# Side-chain changes in a minibinder against phosphinothricin N-acetyltransferase

The target, phosphinothricin N-acetyltransferase from Planctomycetota: MQTTNSQTAEPAIQIRQATPQDGEQVAAIYNHYIEIGSATFDGAHQTTSAISARIKAPVPDGWYVAERVKALGDAIDGWACARRYSERYGYRFSCETAIYLRPEAVARGAADLLQARIDRHCRTCNLHHAVARIIATNDRSMRFHYRHGYEMVGIQKEIGRMNGRWVDVAILQKVF

The starting binder, 64 residues long: MKTVEEIQVEFVLLFDKFFDEAEEKGKPELGYEFIKRFQEVLDDKKALEKLLKELKEAYKKITA

Folding the sequences together gives this model.
């Protein structure tokens, strides 16, 4: 006797503030994109300890993870952060935001939930301006940011080099 | 009874479909309003349930 079971229900996703204990899973997600040379210009593997230290950074920096409810162990499907834009005093109310998902995590809601939590973080911390840097050919990421209220500032032509090719970067911005 | 997290996921999945329809009809601003309000009530279960109901009605209209 076969019945359709609860597998038609997707596991709930919880967005929570990251802790240093999340450093291994956060690093693993980011290092995947470093290895394939996509979505990041970092060329070197990020260690768990380096990521955990960044997660500890005081406000207005903020780090959040998308976690499957009821999962055990390696349950982080993605992460997002807001990091201060620059050490220069005049930029103290500006941040750069980033979101990365585990490639196998096809739950389409995780990125939107992470971005909503990042926006709330920015408002709570009195951040006024968010910047996103996106590889200009990444149409999916561009459309994602537009739906969350970012707008185009401009294209940095051939500002990076990855996988033997010159790469354009789009600069997007959101004012709170 | 759904948790706030389950309602959040339901909202963003429907919002994705709604935004695609609004964009195709040249009215992406309708989606911007929904996502802005979602961010404002993110952890308020009752407000989120109301917003989800509004999104369901909006989706029904835009696909009619």
């Amino acid at each position: 006797m076969q019945t359709t079971n609860s597998q038609t229900a997707e596991p709930a996703i919880q967005i929570r503030q990251a802790t240093p204990q999340d450093g291994e899973q956060v690093a693993a997600i980011y290092n995947h994109y470093i290895e394939i040379g996509s979505a990041t210009f970092d060329g070197a593997h990020q260690t768990t300890s380096a990521i955990s230290a960044r997660i500890k950074a005081p406000v207005p920096d903020g780090w959040y993870v998308a976690e499957r409810v009821k999962a055990l162990g390696d349950a982080i499907d993605g992460w997002a952060c807001a990091r201060r834009y620059s050490e220069r005093y005049g930029y103290r109310f500006s941040c750069e935001t980033a979101i990365y998902l585990r490639p196998e995590a096809v739950a389409r809601g995780a990125a939107d939930l992470l971005q909503a939590r990042i926006d709330r973080h920015c408002r709570t911390c009195n951040l006024h301006h968010a910047v996103a840097r996106i590889i200009a050919t990444n149409d999916r990421s561009m459309r994602f940011h537009y739906r969350h209220g970012y707008e185009m500032v401009g294209i940095q032509k051939e500002i990076g080099r990855m996988n033997g090719r010159w790469v354009d970067v789009a600069i997007l911005q959101k004012v709170f | 009874m759904k948790t706030v997290e389950e309602i959040q996921v339901e909202f963003v999945l429907l919002f994705d479909k709604f935004f695609d329809e609004a964009e195709e009809k040249g009215k992406p601003e309708l989606g911007y309003e929904f996502i802005k309000r979602f961010q404002e009530v993110l952890d308020d279960k009752k407000a989120l349930e109301k917003l989800l109901k509004e999104l369901k009605e909006a989706y029904k209209k835009i696909t009619a």

The site is mostly helical. The target's Gly109, Leu113 and Ala116 offer a nonpolar patch amid the charges of Asp112, Arg117, Asp119 and Arg120, while another target helix presents Arg143, Arg147 and His148. The binder meets this surface with two helices and a loop. Every structure and effect on binding described here is computed, not measured.

## 1. V12I

Val12, in the binder's first helix, rests against the target's Gly109, Asp112 and Leu113. Is the V12I variant worse at binding than the starting design?

Yes, it is predicted to be worse, and no reliable complex emerges. Isoleucine adds just one carbon, which suggests there is little room to spare.

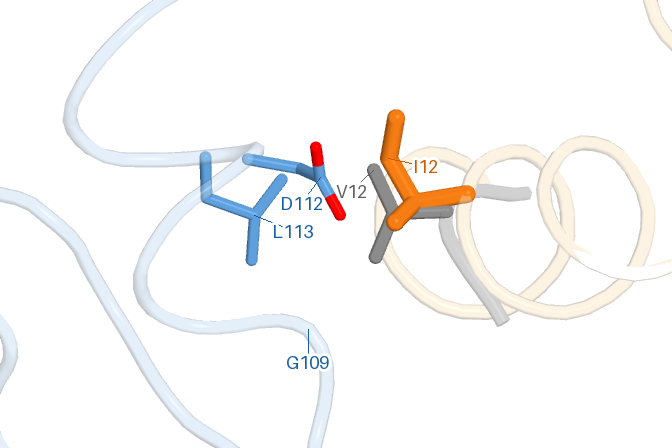
V12I beside target Gly109, Asp112 and Leu113, with the old side chain gray, the new one orange and target residues blue. The close-ups each come from a single predicted structure, whose polar contacts are dashed; a bond that most other predictions lack is treated as absent in the text.

## 2. Q39F

Gln39, in the binder's second helix, touches target Ala116 and Asp119 and hydrogen-bonds to Asp119 and His148. How would Q39F change the interaction?

It would be expected to weaken it, leaving the binder's placement uncertain. A rigid ring with no hydrogen-bonding groups may be too bulky for this partly polar spot.

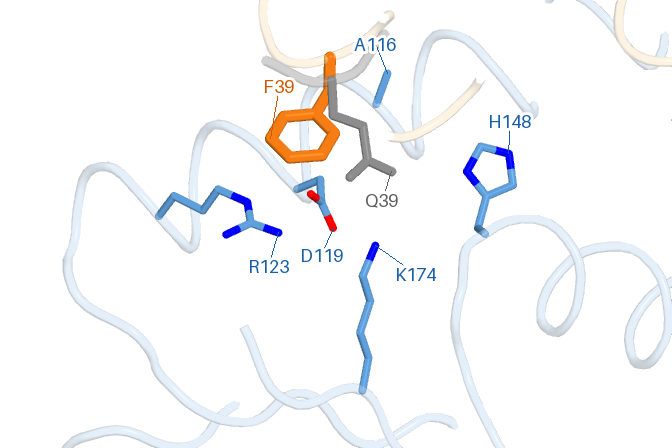
Q39F among target Ala116, Asp119, Arg123 and His148.

## 3. Q8M

Gln8, in the binder's first helix, only grazes target Leu113. Suppose someone swaps in Q8M. Is that an upgrade for binding?

No, a predicted downgrade. Methionine might seem a natural partner for leucine, but there is no dependable bound structure to explain the loss.

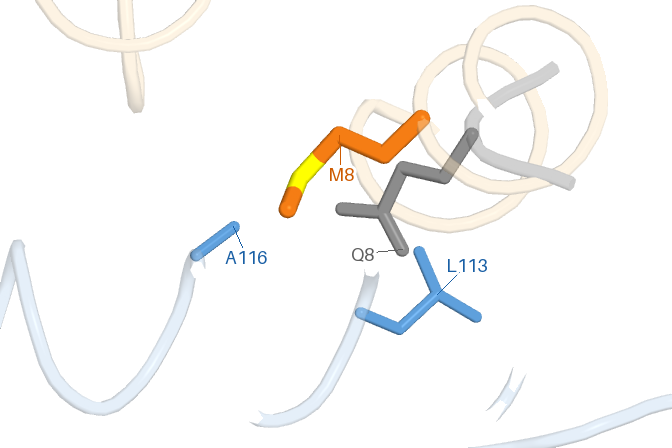
Q8M near target Leu113 and Ala116.

## 4. Q39S

The binder's Gln39 still lies against target Ala116 and hydrogen-bonds to Asp119 and His148. Does the Q39S variant bind worse than the running best?

No, it is predicted to bind far better, and it becomes the running best. Serine keeps the contact with target Ala116 and trades the old hydrogen bonds for one to Arg123. Its small polar side chain probably lets the helix settle more comfortably.

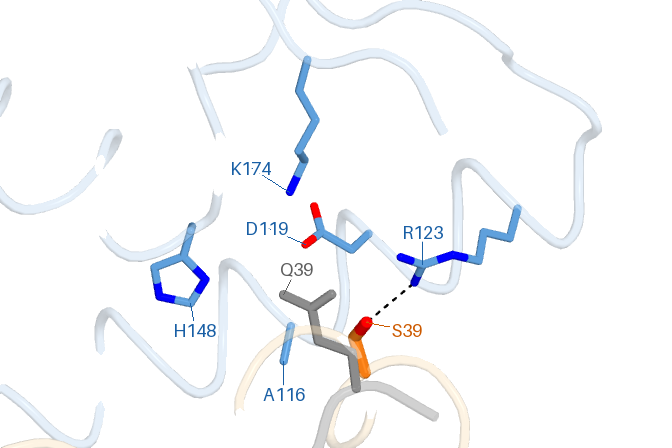
Q39S with target Ala116, Asp119, Arg123 and His148.

## 5. F19Y

Phe19, in the binder's first helix, leans on target Arg147. What would F19Y do to the interaction?

It would strengthen it, by prediction, so F19Y is carried forward with Q39S. Tyrosine leans on the same arginine. Its hydroxyl may suit the polar surroundings, though no new contact accounts for the gain.

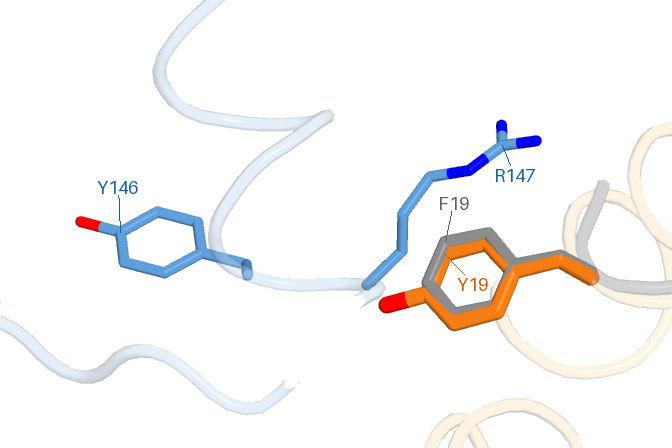
F19Y beside target Tyr146 and Arg147.

## 6. Q8Y

In the running best, the binder's Gln8 brushes target Leu113 and Arg117. Would swapping in Q8Y be an upgrade?

No, it is a computed downgrade. Tyrosine sits against target Leu113 and hydrogen-bonds to Arg117, and binder Leu13 picks up target Arg108. These added contacts do not explain the result, and they show that touching more is no guarantee of improvement.

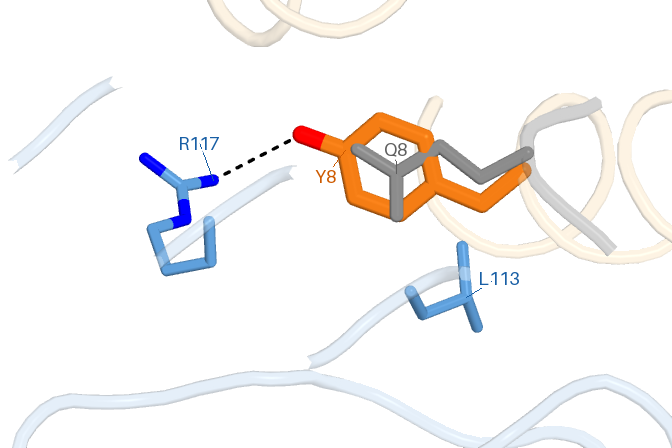
Q8Y next to target Leu113 and Arg117.

## 7. E40W

Glu40, in the binder's second helix, has only glancing contact with target Arg123. Is the E40W variant worse at binding than the running best?

Yes, its modelled binding is worse, even though tryptophan lies against target Arg123 and binder Leu13 meets target Arg108. Perhaps such a large ring is awkward at the rim of the interface.

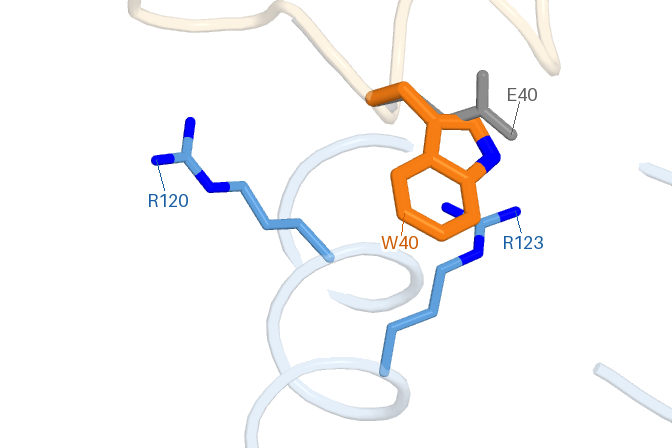
E40W near target Arg120 and Arg123.

## 8. F15Y

Phe15, in the binder's first helix, presses against target Asp112 and Arg147. How would F15Y change the interaction?

It likely wouldn't change the predicted strength, and phenylalanine stays. Tyrosine keeps contact with target Arg147 and hydrogen-bonds to its backbone. Elsewhere, binder Tyr32 loses target His148, and binder Asp43 loses its salt bridge to target Arg117. Gains and losses may cancel.

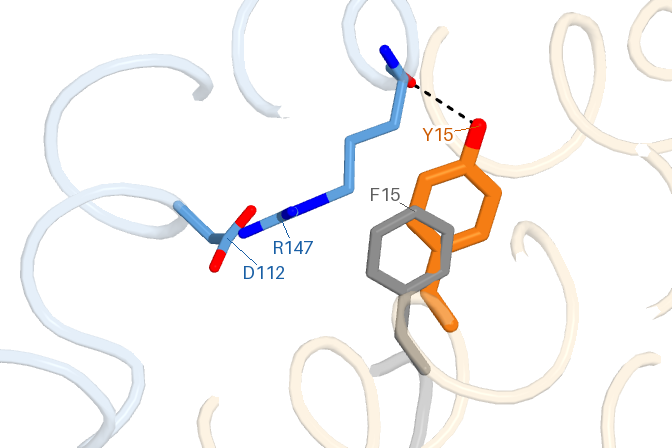
F15Y with target Asp112 and Arg147.

## 9. V12K

The binder's Val12 nestles among target Gly109, Asp112 and Leu113. Suppose V12K goes in. Would binding get an upgrade?

No, the prediction is a large downgrade, with no trustworthy bound arrangement. Lysine could in principle pair with target Asp112, but fitting a long, charged chain into a snug space probably costs much more.

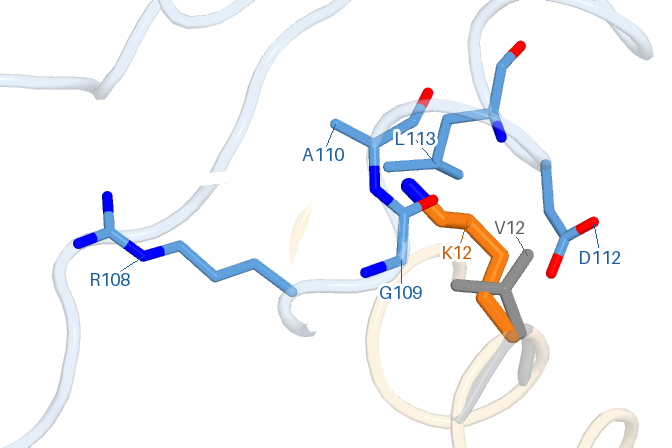
V12K laid onto the earlier design's pose, near target Arg108, Gly109, Asp112 and Leu113.

## 10. E6D

Glu6, in the binder's first helix, makes no lasting contact with the target. Is the E6D variant a worse binder than the running best?

No, it is predicted to be equivalent, and the change is not kept. Aspartate also finds no steady partner, so shortening this side chain while keeping its charge probably matters little.

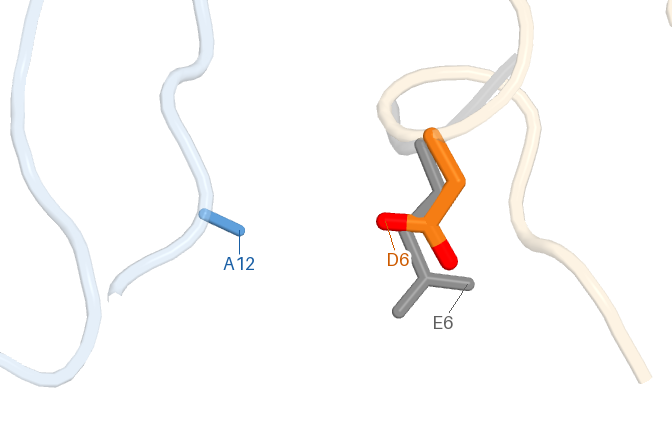
E6D shown with target Ala12.

## 11. V12D

Binder Val12 offers a nonpolar surface to target Gly109, Asp112 and Leu113. How would V12D affect the interaction?

It would be expected to weaken it greatly, and the binder finds no convincing position. Burying a carboxylate is costly, and repulsion from target Asp112 may add to the penalty.

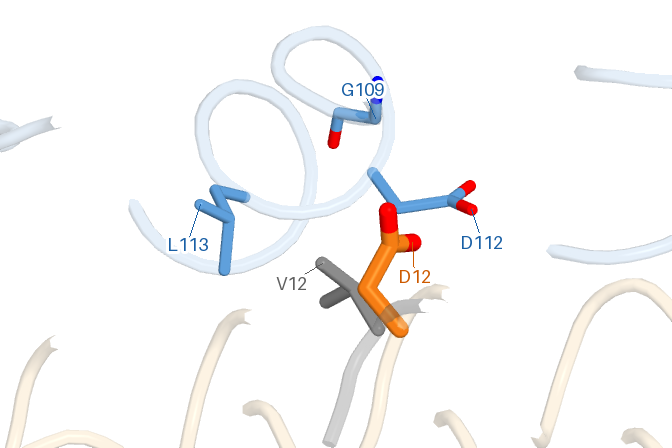
V12D beside target Gly109, Asp112 and Leu113.

## 12. V12N

Suppose V12N puts a neutral amide where binder Val12 meets target Gly109, Asp112 and Leu113. Is that an upgrade?

No, it is a large predicted downgrade, again without a reliable complex. Charge alone therefore cannot explain the losses here. Taken with isoleucine, lysine and aspartate, asparagine suggests that this position needs both compactness and nonpolar character.

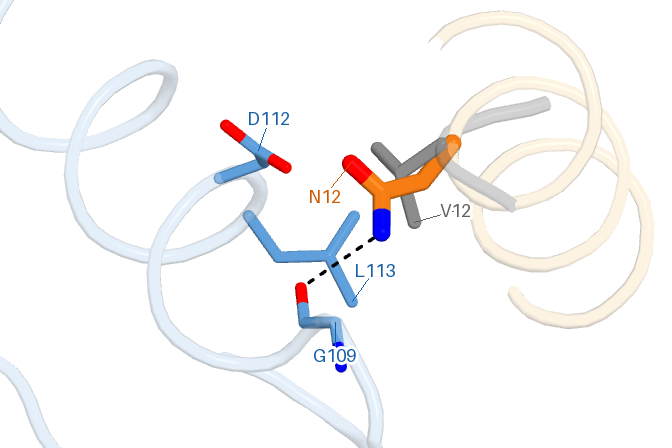
V12N among target Gly109, Asp112 and Leu113.

## 13. E40V

The binder's Glu40 just reaches target Arg123. Does the E40V variant bind worse than the running best?

No, computed binding is about the same, and glutamate stays. Valine only skims target Arg120 and Arg123. The negative charge appears dispensable, which points toward bulk as the trouble with tryptophan.

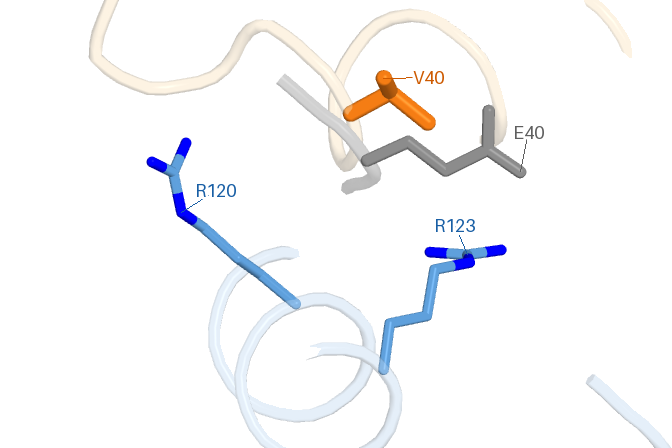
E40V near target Arg120 and Arg123.

## 14. F15W

The ring of binder Phe15 lies against target Asp112 and Arg147. How would F15W change the interaction?

It is predicted to strengthen it, and F15W/F19Y/Q39S becomes the running best. Tryptophan keeps both contacts and extends to target His148. Binder Asp16 also gains a backbone hydrogen bond with target Arg147, and binder Tyr32 reaches target Lys174. The broader ring plausibly covers this surface more fully than phenylalanine or tyrosine can.

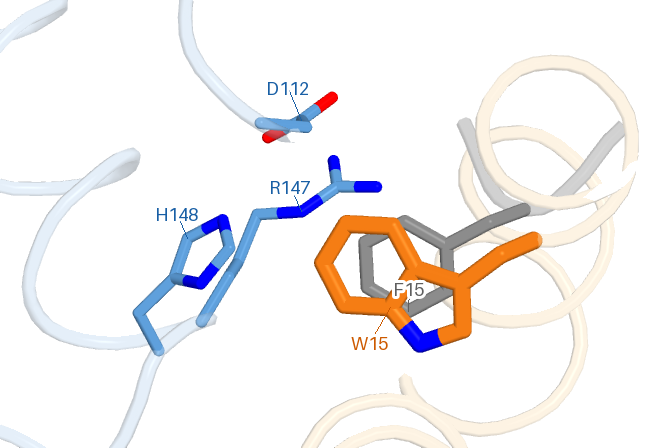
F15W with target Asp112, Arg147 and His148.

## 15. S39M

Binder Ser39 touches target Ala116 and hydrogen-bonds to Arg123. Would swapping in S39M be an upgrade?

No, a modelled downgrade. Methionine lies along target Asp119, Arg120 and Arg123 without that hydrogen bond, and binder Tyr32 loses target Lys174. Binder Lys36 no longer sits near the like charge of target Arg123, but that relief seems insufficient. As with glutamine and phenylalanine, a larger side chain may hinder close seating.

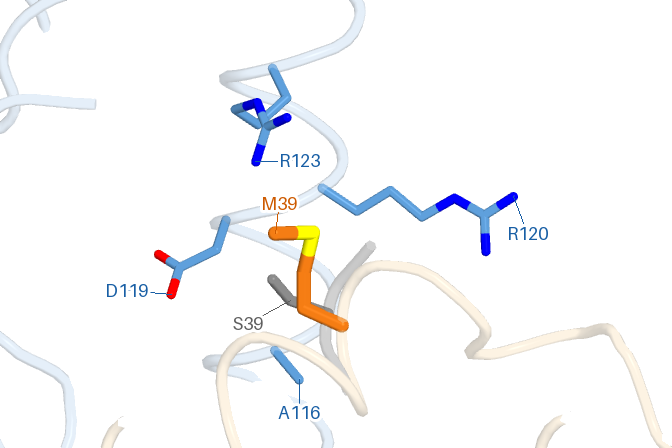
S39M among target Ala116, Asp119, Arg120 and Arg123.

## 16. Y32K

Tyr32, in the binder's second helix, rests on target His148, Gly149 and Lys174. Is the Y32K variant worse at binding than the running best?

No, it is predicted to be equivalent, and tyrosine is retained. Lysine only brushes target Tyr146 and Arg147. Binder Asp16 loses its backbone hydrogen bond with target Arg147, while binder Lys36 is no longer close to target Arg123. Reduced repulsion may offset the losses, or the ring may simply contribute little.

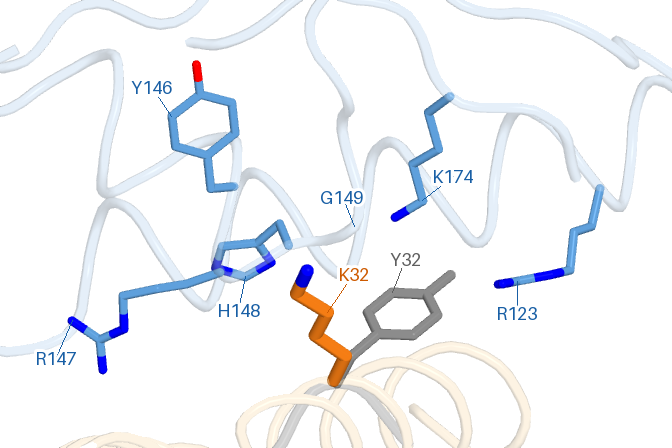
Y32K near target Tyr146, Arg147, His148, Gly149 and Lys174.

## The best design and what the target favors

The best variant overall is F15W/F19Y/Q39S, which has a confidently modelled interface and is predicted to bind far better than the start.

Its sequence: MKTVEEIQVEFVLLWDKFYDEAEEKGKPELGYEFIKRFSEVLDDKKALEKLLKELKEAYKKITA

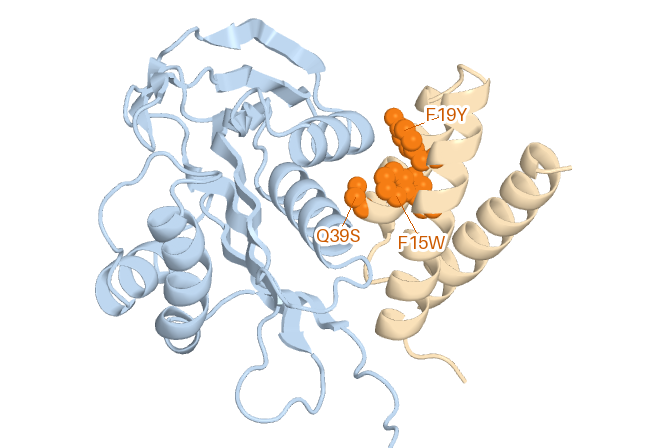
The whole final complex, with the target pale blue, the binder pale orange and the F15W/F19Y/Q39S side chains as orange spheres.

The predictions favor small side chains at two binder positions. Position 12 does best with valine against target Gly109, Asp112 and Leu113. Position 39 does best with serine, which touches target Ala116 and hydrogen-bonds to Arg123. Around target Arg147, they favor tryptophan at binder position 15 and tyrosine at 19.

Other contacts persist in the models but are untested. Binder Phe38 and Leu42 cover the area around target Ala116, and binder Asp16, Asp20, Glu23 and Asp43 form salt bridges with the target's arginines.

Binder positions 6, 32 and 40 tolerate aspartate, lysine and valine respectively, without predicted benefit. The predictions argue most strongly against polar or charged residues at 12, where even isoleucine loses ground. They also disfavor large side chains at 39, tryptophan at 40, and methionine or tyrosine in place of the binder's Gln8.